# Tuning a helical minibinder against a bacterial cupin domain

The starting design is an 87-residue minibinder that lays two helices across the strands and neighbouring loops of its target, a bacterial cupin-domain protein.

Target sequence: MTDVIVTSKDDARIWMEDQEVCREYYKTDKITFGMSELQPGAVGAIDPGHAEAHEVFFCVQGEVLCYVSQDNKYYHLKEGDAMLVPQGKDHKLFNIGDVKAILTWSCAPHQ

Starting binder: NELERVDGRLRELLRTLREIVQELRRMRRMQARGDVGGGAAEELARRIREAEENIKMLTAIIRKILKRYAEASFAPELAQILESILQ

Predicted complex (target, then binder):
Amino acid sequence: MTDVIVTSKDDARIWMEDQEVCREYYKTDKITFGMSELQPGAVGAIDPGHAEAHEVFFCVQGEVLCYVSQDNKYYHLKEGDAMLVPQGKDHKLFNIGDVKAILTWSCAPHQ
Amino acid sequence: NELERVDGRLRELLRTLREIVQELRRMRRMQARGDVGGGAAEELARRIREAEENIKMLTAIIRKILKRYAEASFAPELAQILESILQ
């Protein structure tokens, strides 16, 4: 891939994971990138994670609680926080704030 | 609606908190008896710290949400349930 690509929000692939609205902007052989939106009180589906990729979440707006079952631990992400999820770990997001939560997610390498 | 979603999520968090508190109490009894040694004792201690951290985090978050929604009809009931779990 040698071209610069700009993808608008309207062109991203959109789907629902339980109450989480997911938008995937890119899925290349090197990286996946997207964003998620959760209304107050919403919970996303459990994501089994990636066997060979790290995933980074960045909280753009609001706050979420993230449960990782392999750690049996709840992690709190506030606006401006990032979380690195190593390969093989799942996650489940809870919007514990009073506004729409917005997060980006990146996986590398892909999958 | 939003209030119904928040009510449901709080009840799920409280249910989870109750389970963790019950498991923590069980593990503390095992540790106090000294029934395990070596690597098993170290693992038990790790699991106790893990439970303590989860209880602290969940309790703080539940209290924050209850304060934010203090005027909702579910708030007095769920606050009582929280205190009951922590006794």
């Amino acid at each position: 891939m040698t071209d610069v690509i700009v993808t608008s929000k309207d062109d991203a692939r959109i789907w629902m994971e339980d109450q989480e609205v997911c938008r995937e902007y890119y899925k290349t052989d090197k990286i996946t990138f997207g964003m998620s939106e959760l209304q107050p009180g919403a919970v996303g589906a459990i994501d089994p994670g990636h066997a060979e990729a790290h995933e980074v979440f960045f909280c753009v707006q609001g706050e979420v609680l993230c449960y990782v079952s392999q750690d049996n631990k709840y992690y709190h992400l506030k606006e401006g926080d990032a979380m690195l999820v190593p390969q093989g770990k799942d996650h489940k997001l809870f919007n514990i704030g009073d506004v729409k939560a917005i997060l980006t997610w990146s996986c590398a390498p892909h999958q | 609606n939003e209030l119904e979603r928040v009510d449901g999520r709080l009840r799920e968090l409280l249910r989870t908190l109750r389970e963790i508190v019950q498991e923590l109490r069980r593990m503390r009894r095992m540790q106090a008896r000294g029934d395990v040694g070596g690597g098993a004792a170290e693992e038990l201690a790790r699991r106790i710290r893990e439970a303590e951290e989860n209880i602290k985090m969940l309790t703080a978050i539940i209290r924050k949400i209850l304060k934010r929604y203090a005027e909702a009809s579910f708030a007095p009931e769920l606050a009582q349930i929280l205190e009951s779990i922590l006794q």

On binder helix 1, Glu2, Arg5 and Arg9 meet the target loop running from Pro40 to Val43, while Thr16 rests on target Tyr74. Helix 2 sets Met57, Leu58, Ile61 and Ile65 against a patch formed by target Leu65, Tyr74, His76 and Ile96, with polar contacts on either side.

All structures and binding outcomes here are computed predictions, with no measurements behind them. Each step mutates the best binder so far, called the reference.

## Step 1: Lys64 to Leu and Arg68 to Lys

Both binder residues form salt bridges with target Glu63, and Arg68 also pairs with target Asp98 and hydrogen-bonds to the Ile96 backbone. Modeling suggests that the double mutant loses much of its affinity. No reliable pose emerges, so disrupted charge pairing is only a plausible cause, and neither mutation can be singled out.

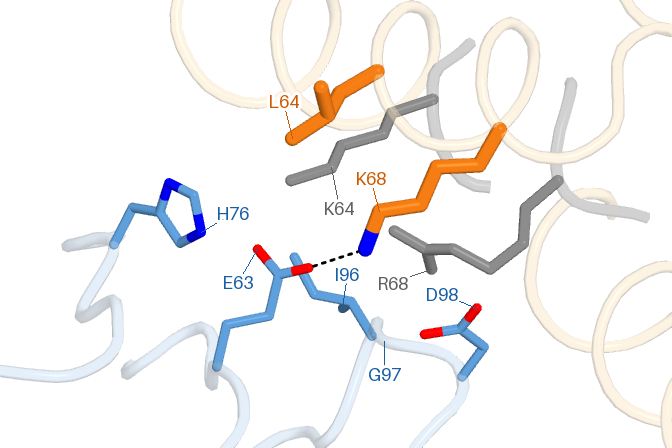
Lys64 to Leu and Arg68 to Lys near target Glu63, Ile96 and Asp98, with old side chains gray, new ones orange and target residues blue. Dashes in these pictures mark polar contacts in a single prediction; the discussion ignores those that don't recur across predictions.

## Step 2: Leu58 to Phe

Binder Leu58 sits against target Tyr74. In the prediction, Phe appears highly detrimental to binding. The variant cannot be placed with confidence, but a rigid ring may be too bulky for this spot.

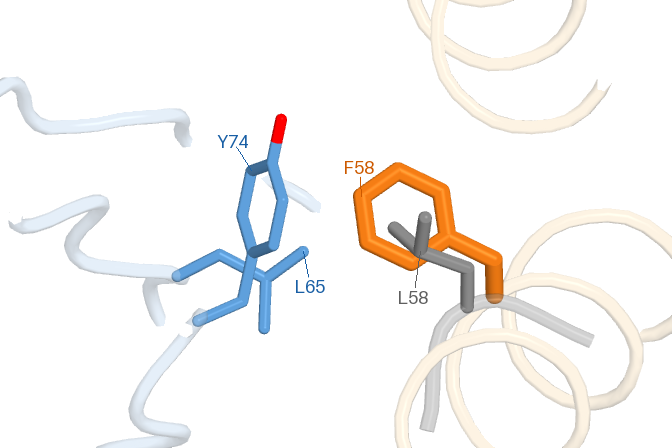
Leu58 to Phe beside target Leu65 and Tyr74.

## Step 3: Glu50 to Tyr

Binder Glu50 touches target Asn72. The predicted outcome, compared with the reference, is a loss. The binding geometry is uncertain, leaving no contacts to explain why.

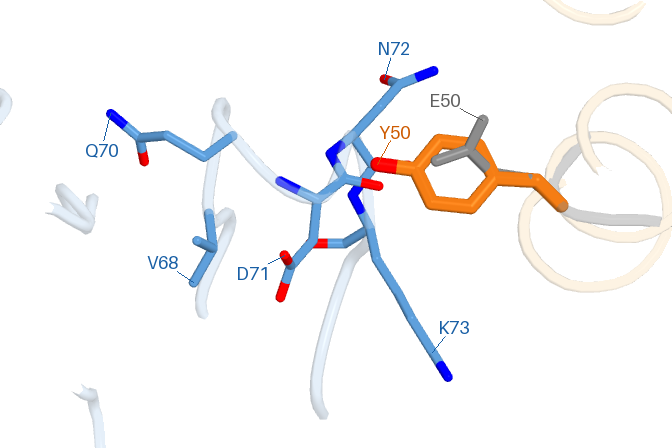
Glu50 to Tyr, overlaid on the reference pose, near target Asp71, Asn72 and Lys73.

## Step 4: Glu2 to Asp and Leu13 to Lys

Binder Glu2 rests on target Pro40, and Leu13 grazes target Leu65. This variant is predicted to perform far worse than the reference. It has no dependable pose. Placing a charge beside a hydrophobic patch could be costly, although Asp2 may also contribute.

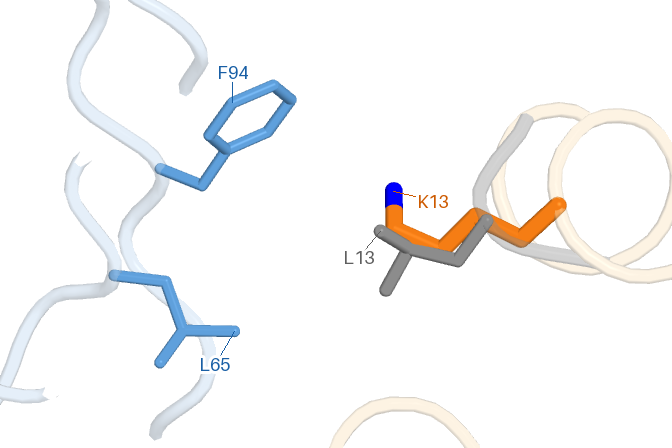
Leu13 to Lys near target Leu65 and Phe94.

## Step 5: Thr16 to Gly

Binder Thr16 lies against target Tyr74. Modeling suggests a large gain in affinity with Gly, and this variant becomes the reference.

Gly16 hardly meets the ring. Elsewhere, binder Arg9 gains contact with target Asn95 and Ile96, including a hydrogen bond to the Asn95 backbone. Binder Glu50 and Asn54 lose their links to target Asn72, and Arg68 loses its salt bridge to target Glu63. Glycine usually destabilizes a helix, so the likely compensation is room for Tyr74, which lets the binder settle differently.

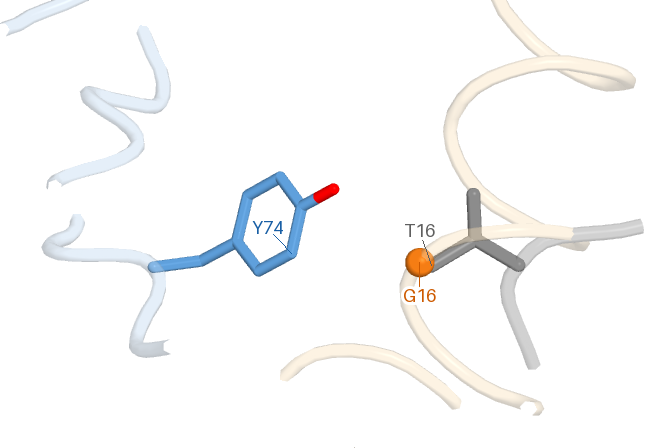
Thr16 to Gly opposite target Tyr74.

## Step 6: Glu19 to Asp and Met57 to Phe

Binder Glu19 brushes target Asn72, while Met57 spans target Leu65, Tyr74 and His76. The pair appears strongly detrimental to predicted binding. Asp19 remains a marginal contact, but Phe57 misses Tyr74, and binder Ile61 comes off His76. This suggests that a ring fits less well than flexible Met, though the mutations are not tested separately.

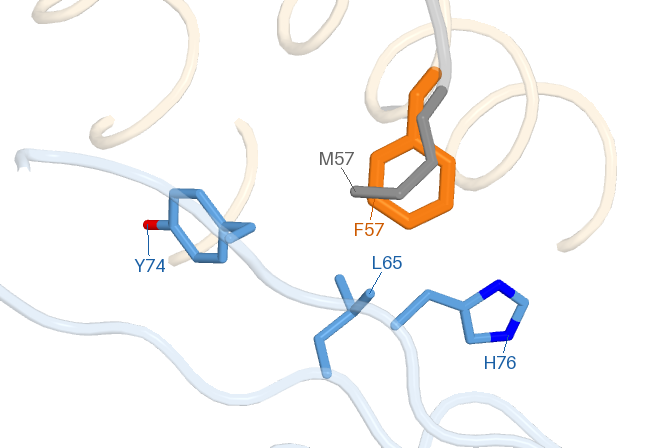
Met57 to Phe among target Leu65, Tyr74 and His76.

## Step 7: Arg5 to Leu and Val6 to Ala

Binder Arg5 contacts target Gln19, Gly41 and Ala42 and hydrogen-bonds to the Pro40 backbone, while Val6 just reaches Gly41. The computed outcome is a wash, so the reference stays. Leu5 keeps Gln19 and Gly41, Ala6 makes no lasting contact, and some packing elsewhere disappears. The hydrogen bond seems dispensable here.

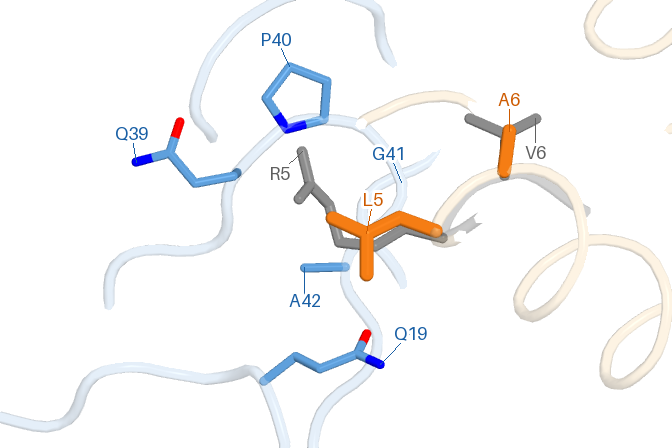
Arg5 to Leu and Val6 to Ala near target Gln19, Pro40 and Gly41.

## Step 8: Arg5 to Thr

Binder Arg5, which reaches target Gln19 and the Pro40 loop, now changes alone. The Thr variant is expected to perform worse than the reference. Thr5 touches only target Gly41, and binder Glu2 leaves Pro40. The Leu variant also loses that Glu2 contact and the hydrogen bond, so Thr's failure to reach Gln19, or its lower helix propensity, is the likelier cause.

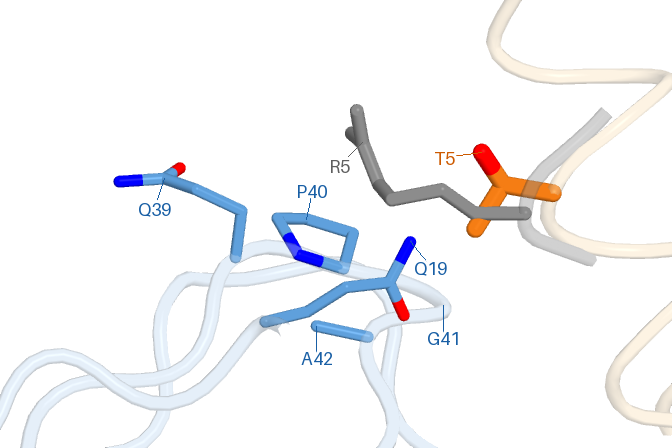
Arg5 to Thr near target Gln19, Pro40, Gly41 and Ala42.

## Step 9: Arg9 to Gln and Glu19 to Ser

Binder Arg9 touches target Gly41, Val43, Asn95 and Ile96, bonding to the Asn95 backbone, and Glu19 skims target Asn72. Modeling suggests that the binder gains affinity, and both mutations join Gly16 in the new reference.

Gln9 hydrogen-bonds to the backbones of both target Ala42 and Asn95, and Ser19 bonds to Asn72. Binder Glu2 and Leu13 lose contact with target Pro40 and Leu65, respectively. Shorter, neutral side chains may suit these sites better, but the credit cannot be divided.

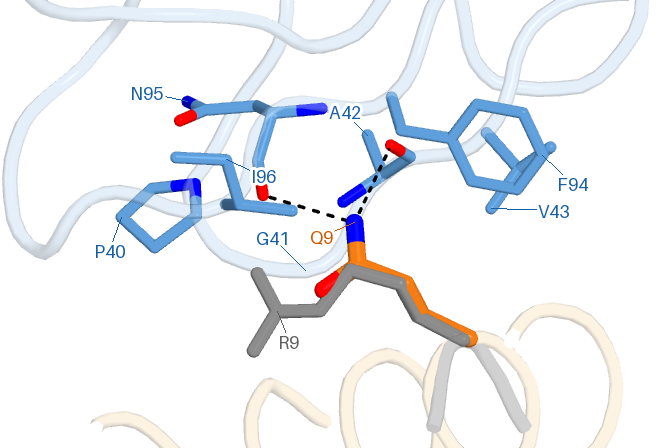
Arg9 to Gln among target Gly41, Ala42, Val43, Asn95 and Ile96.

## Step 10: Glu23 to Asp

Binder Glu23 hydrogen-bonds to target Asn72. Shortening it appears inconsequential for predicted binding, and the mutation is not kept. Asp23 makes the same bond, so either carboxylate apparently reaches.

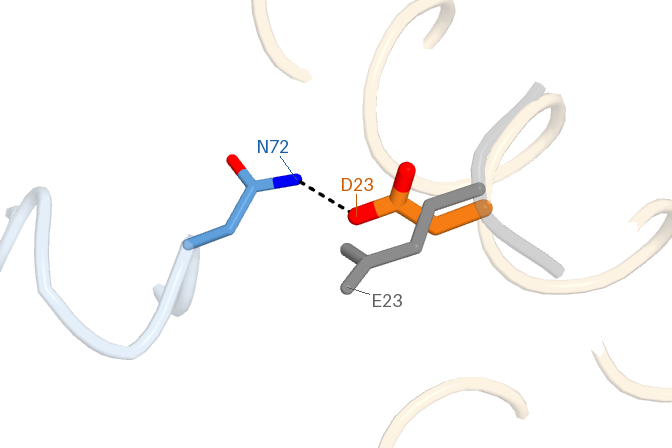
Glu23 to Asp beside target Asn72.

## Step 11: Gln9 to Leu and Ser19 to Asn

Binder Gln9 bridges the target backbone at Ala42 and Asn95, and Ser19 bonds to target Asn72. Against the reference, the modeled outcome is a wash.

Those hydrogen bonds vanish, as does the one from binder Glu23. Leu9 lies against target Gly41, Val43 and Phe94, and binder Glu2 and Leu13 regain their lost contacts. Packing may replace the polar interactions, or step 9 may owe more to removing a charged residue than to adding bonds.

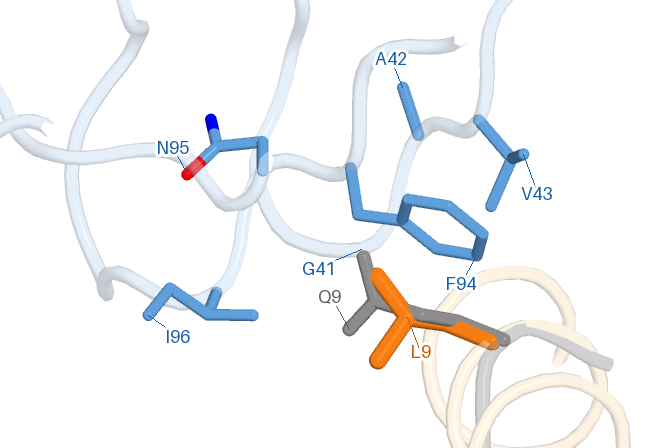
Gln9 to Leu near target Gly41, Val43 and Phe94.

## Step 12: Leu58 to Phe and Ile61 to Trp

Binder Leu58 meets target Tyr74, and Ile61 nestles among target Leu65, His76 and Ile96. The variant is predicted to perform far worse than the reference. Phe58 reaches Leu65 while Trp61 loses it, and binder Asn54 no longer bonds to the Tyr74 backbone. Crowding is a reasonable inference. Phe58 fares badly alone in step 2, so the share due to Trp61 is unknown.

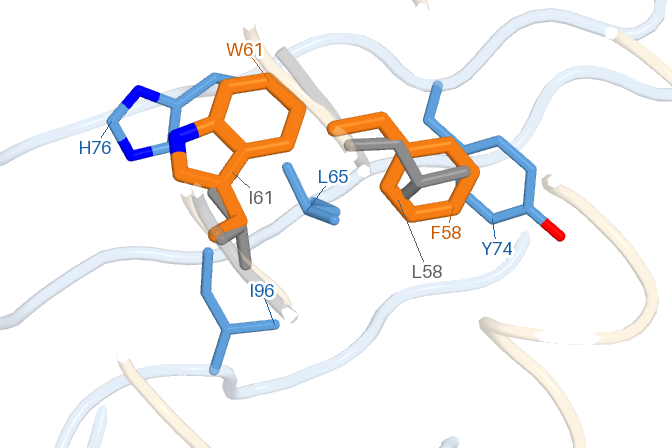
Leu58 to Phe and Ile61 to Trp against target Leu65, Tyr74, His76 and Ile96.

## Step 13: Leu58 to Met

Binder Leu58 again starts against target Tyr74. Modeling suggests that affinity is retained with Met, and the reference is unchanged. Met58 keeps the same contact, probably because a flexible chain adapts where Phe cannot.

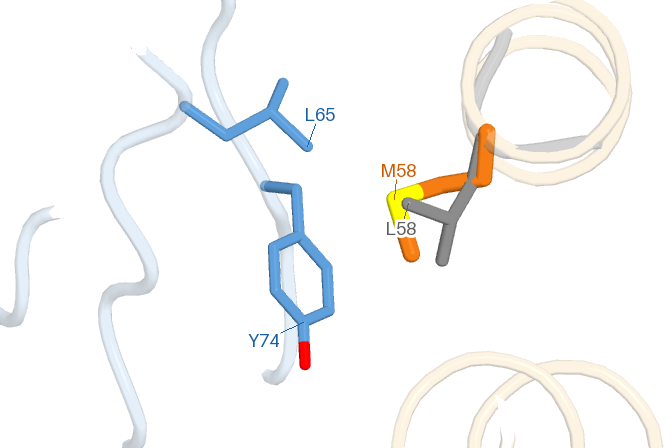
Leu58 to Met beside target Leu65 and Tyr74.

## Step 14: Gln9 to Met and Asp35 to Glu

Binder Gln9 bonds to target Ala42 and Asn95, whereas Asp35 lies in a binder loop with no persistent target contact. Together, the mutations appear inconsequential for computed binding. Met9 trades the bonds for packing against target Phe94 and Asn95, binder Leu13 regains target Leu65, and Glu35 stays unengaged. Nonpolar contact again seems an even exchange.

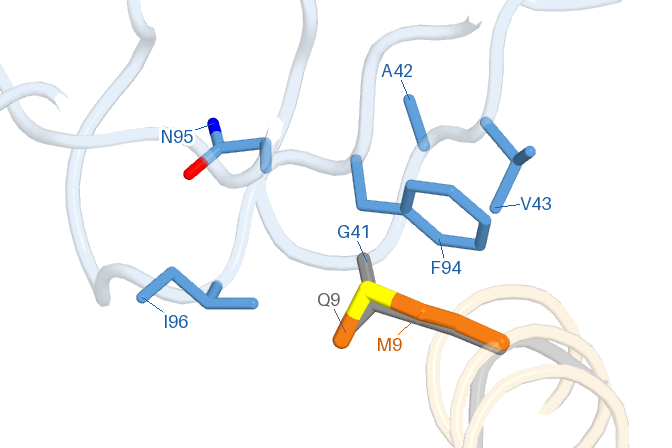
Gln9 to Met among target Val43, Phe94, Asn95 and Ile96.

## Step 15: Arg5 to Leu and Glu12 to Trp

Binder Arg5 meets target Gln19 and the Pro40 loop, while Glu12 forms a salt bridge with target Lys92 and touches Phe94. The predicted result is a wash relative to the reference. Leu5 again holds target Gln19 and Gly41, and Trp12 leans on Lys92 and Phe94. Its broad ring may offset the missing salt bridge.

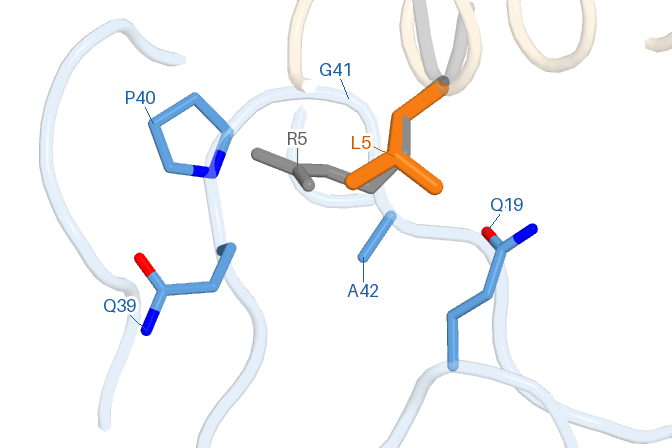
Arg5 to Leu near target Gln19, Pro40 and Gly41.

## Step 16: Arg68 to Tyr

In the current reference, binder Arg68 simply rests against target Asp98. The Tyr variant is expected to perform on par with it. Tyr68 preserves that contact, and binder Lys64 recovers its salt bridge to target Glu63. A positive charge at position 68 seems unnecessary in this background.

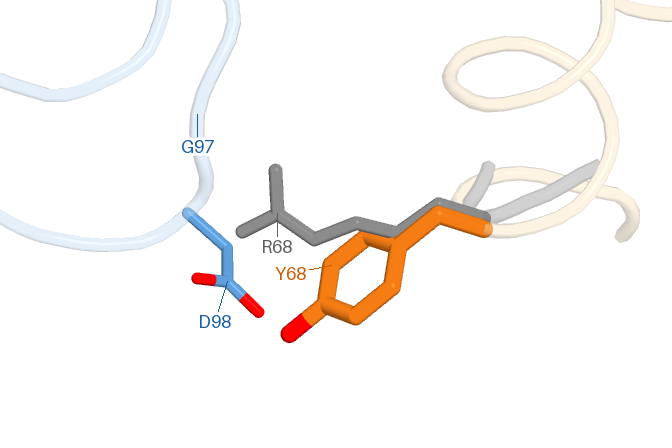
Arg68 to Tyr beside target Gly97 and Asp98.

## Step 17: Asp7 to Glu and Gln9 to Met

Binder Asp7 has no stable target partner, while Gln9 links target Ala42 and Asn95. Modeling suggests that the binder keeps about the same affinity. Glu7 stays out of the interface and Met9 repeats its packing from step 14, supporting the view that Met can stand in for Gln.

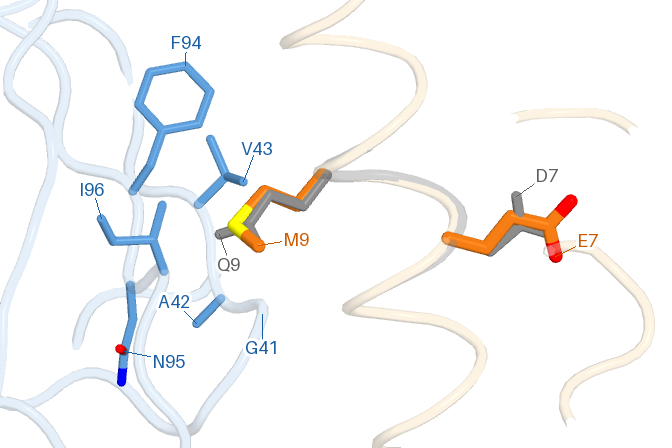
Asp7 to Glu and Gln9 to Met, with target Gly41, Val43, Phe94 and Ile96.

## Step 18: Gly16 to Leu and Ile20 to Ala

Binder Gly16 scarcely contacts target Tyr74, while Ile20 packs against it. The pair appears detrimental to predicted binding. Leu16 now meets the ring, Ala20 falls out of contact, and binder Leu13 loses Tyr74. Binder Gln9 also leaves target Ile96, and Ser19 loses its bond to target Asn72. Refilling position 16 may displace the helix, but trimming Ile20 could also explain the loss.

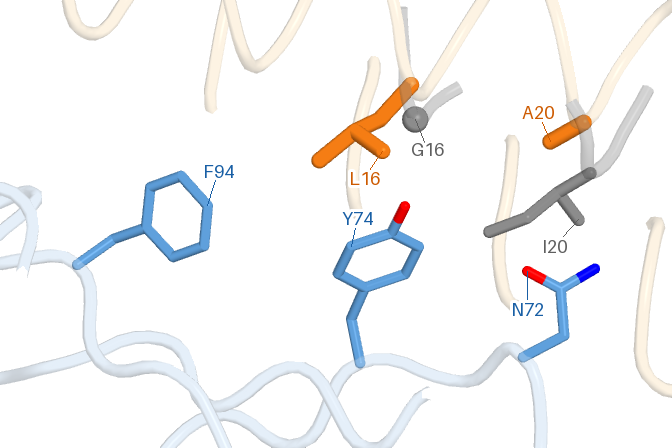
Gly16 to Leu and Ile20 to Ala near target Asn72, Tyr74 and Phe94.

## Step 19: Glu23 to Asp and Asn54 to Gln

Binder Glu23 bonds to target Asn72, while Asn54 touches target Lys73 and Tyr74 and bonds to the latter's backbone. The computed outcome is a wash. Both replacements preserve these interactions, which may be why it matters little that binder Gln9 leaves target Ile96 and Ser19 loses its Asn72 bond.

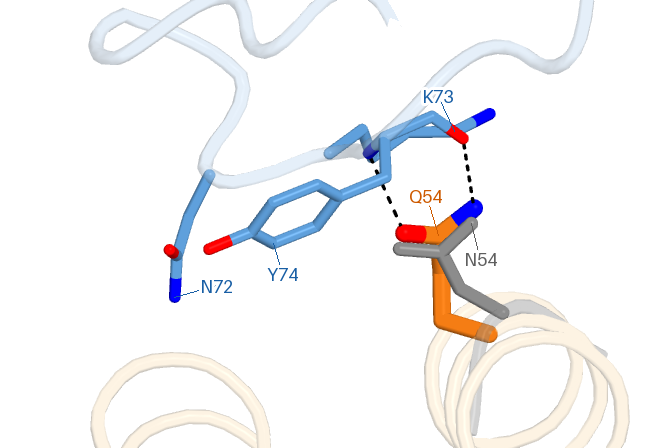
Asn54 to Gln beside target Asn72, Lys73 and Tyr74.

## The resulting design

The best design overall comes from step 9 and carries Arg9 to Gln, Thr16 to Gly and Glu19 to Ser. It is predicted to bind far better than the start, with a confidently modeled interface.

Final binder: NELERVDGQLRELLRGLRSIVQELRRMRRMQARGDVGGGAAEELARRIREAEENIKMLTAIIRKILKRYAEASFAPELAQILESILQ

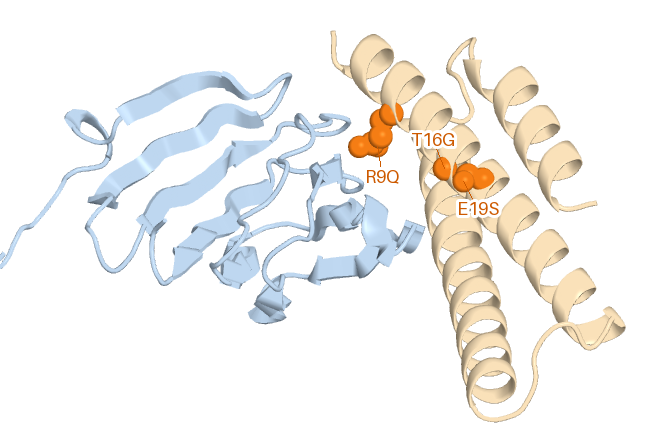
The whole final complex, with the target pale blue, the binder pale orange and side chains that differ from the start as orange spheres.

## What this target wants from a binder

The predictions favor leaving room for target Tyr74 and packing around it. Gly at binder position 16 gives the largest modeled gain, with Leu13, Ile20, Met57 and Leu58 contacting the tyrosine and an amide at 54 bonding to its backbone. Binder Ile61 and Ile65 extend this aliphatic face to target Ile96. Position 58 accepts Leu or Met.

Toward the target loops, the models favor an uncharged Gln, Leu or Met at binder position 9, and Arg or Leu at 5 to reach target Gln19. Near target Asn72, they accept a small neutral polar residue at 19 and either acid at 23. Several individual hydrogen bonds seem replaceable, and binder positions 12 and 68 can accommodate aromatics.

The predictions argue against Phe at 58 and Thr at 5 or 16, and against Tyr at 50 for reasons that remain unclear. On the weaker evidence of paired mutations, they also discourage aromatics at 57 or 61, Lys at 13, Leu16 with Ala20, and Leu64 with Lys68.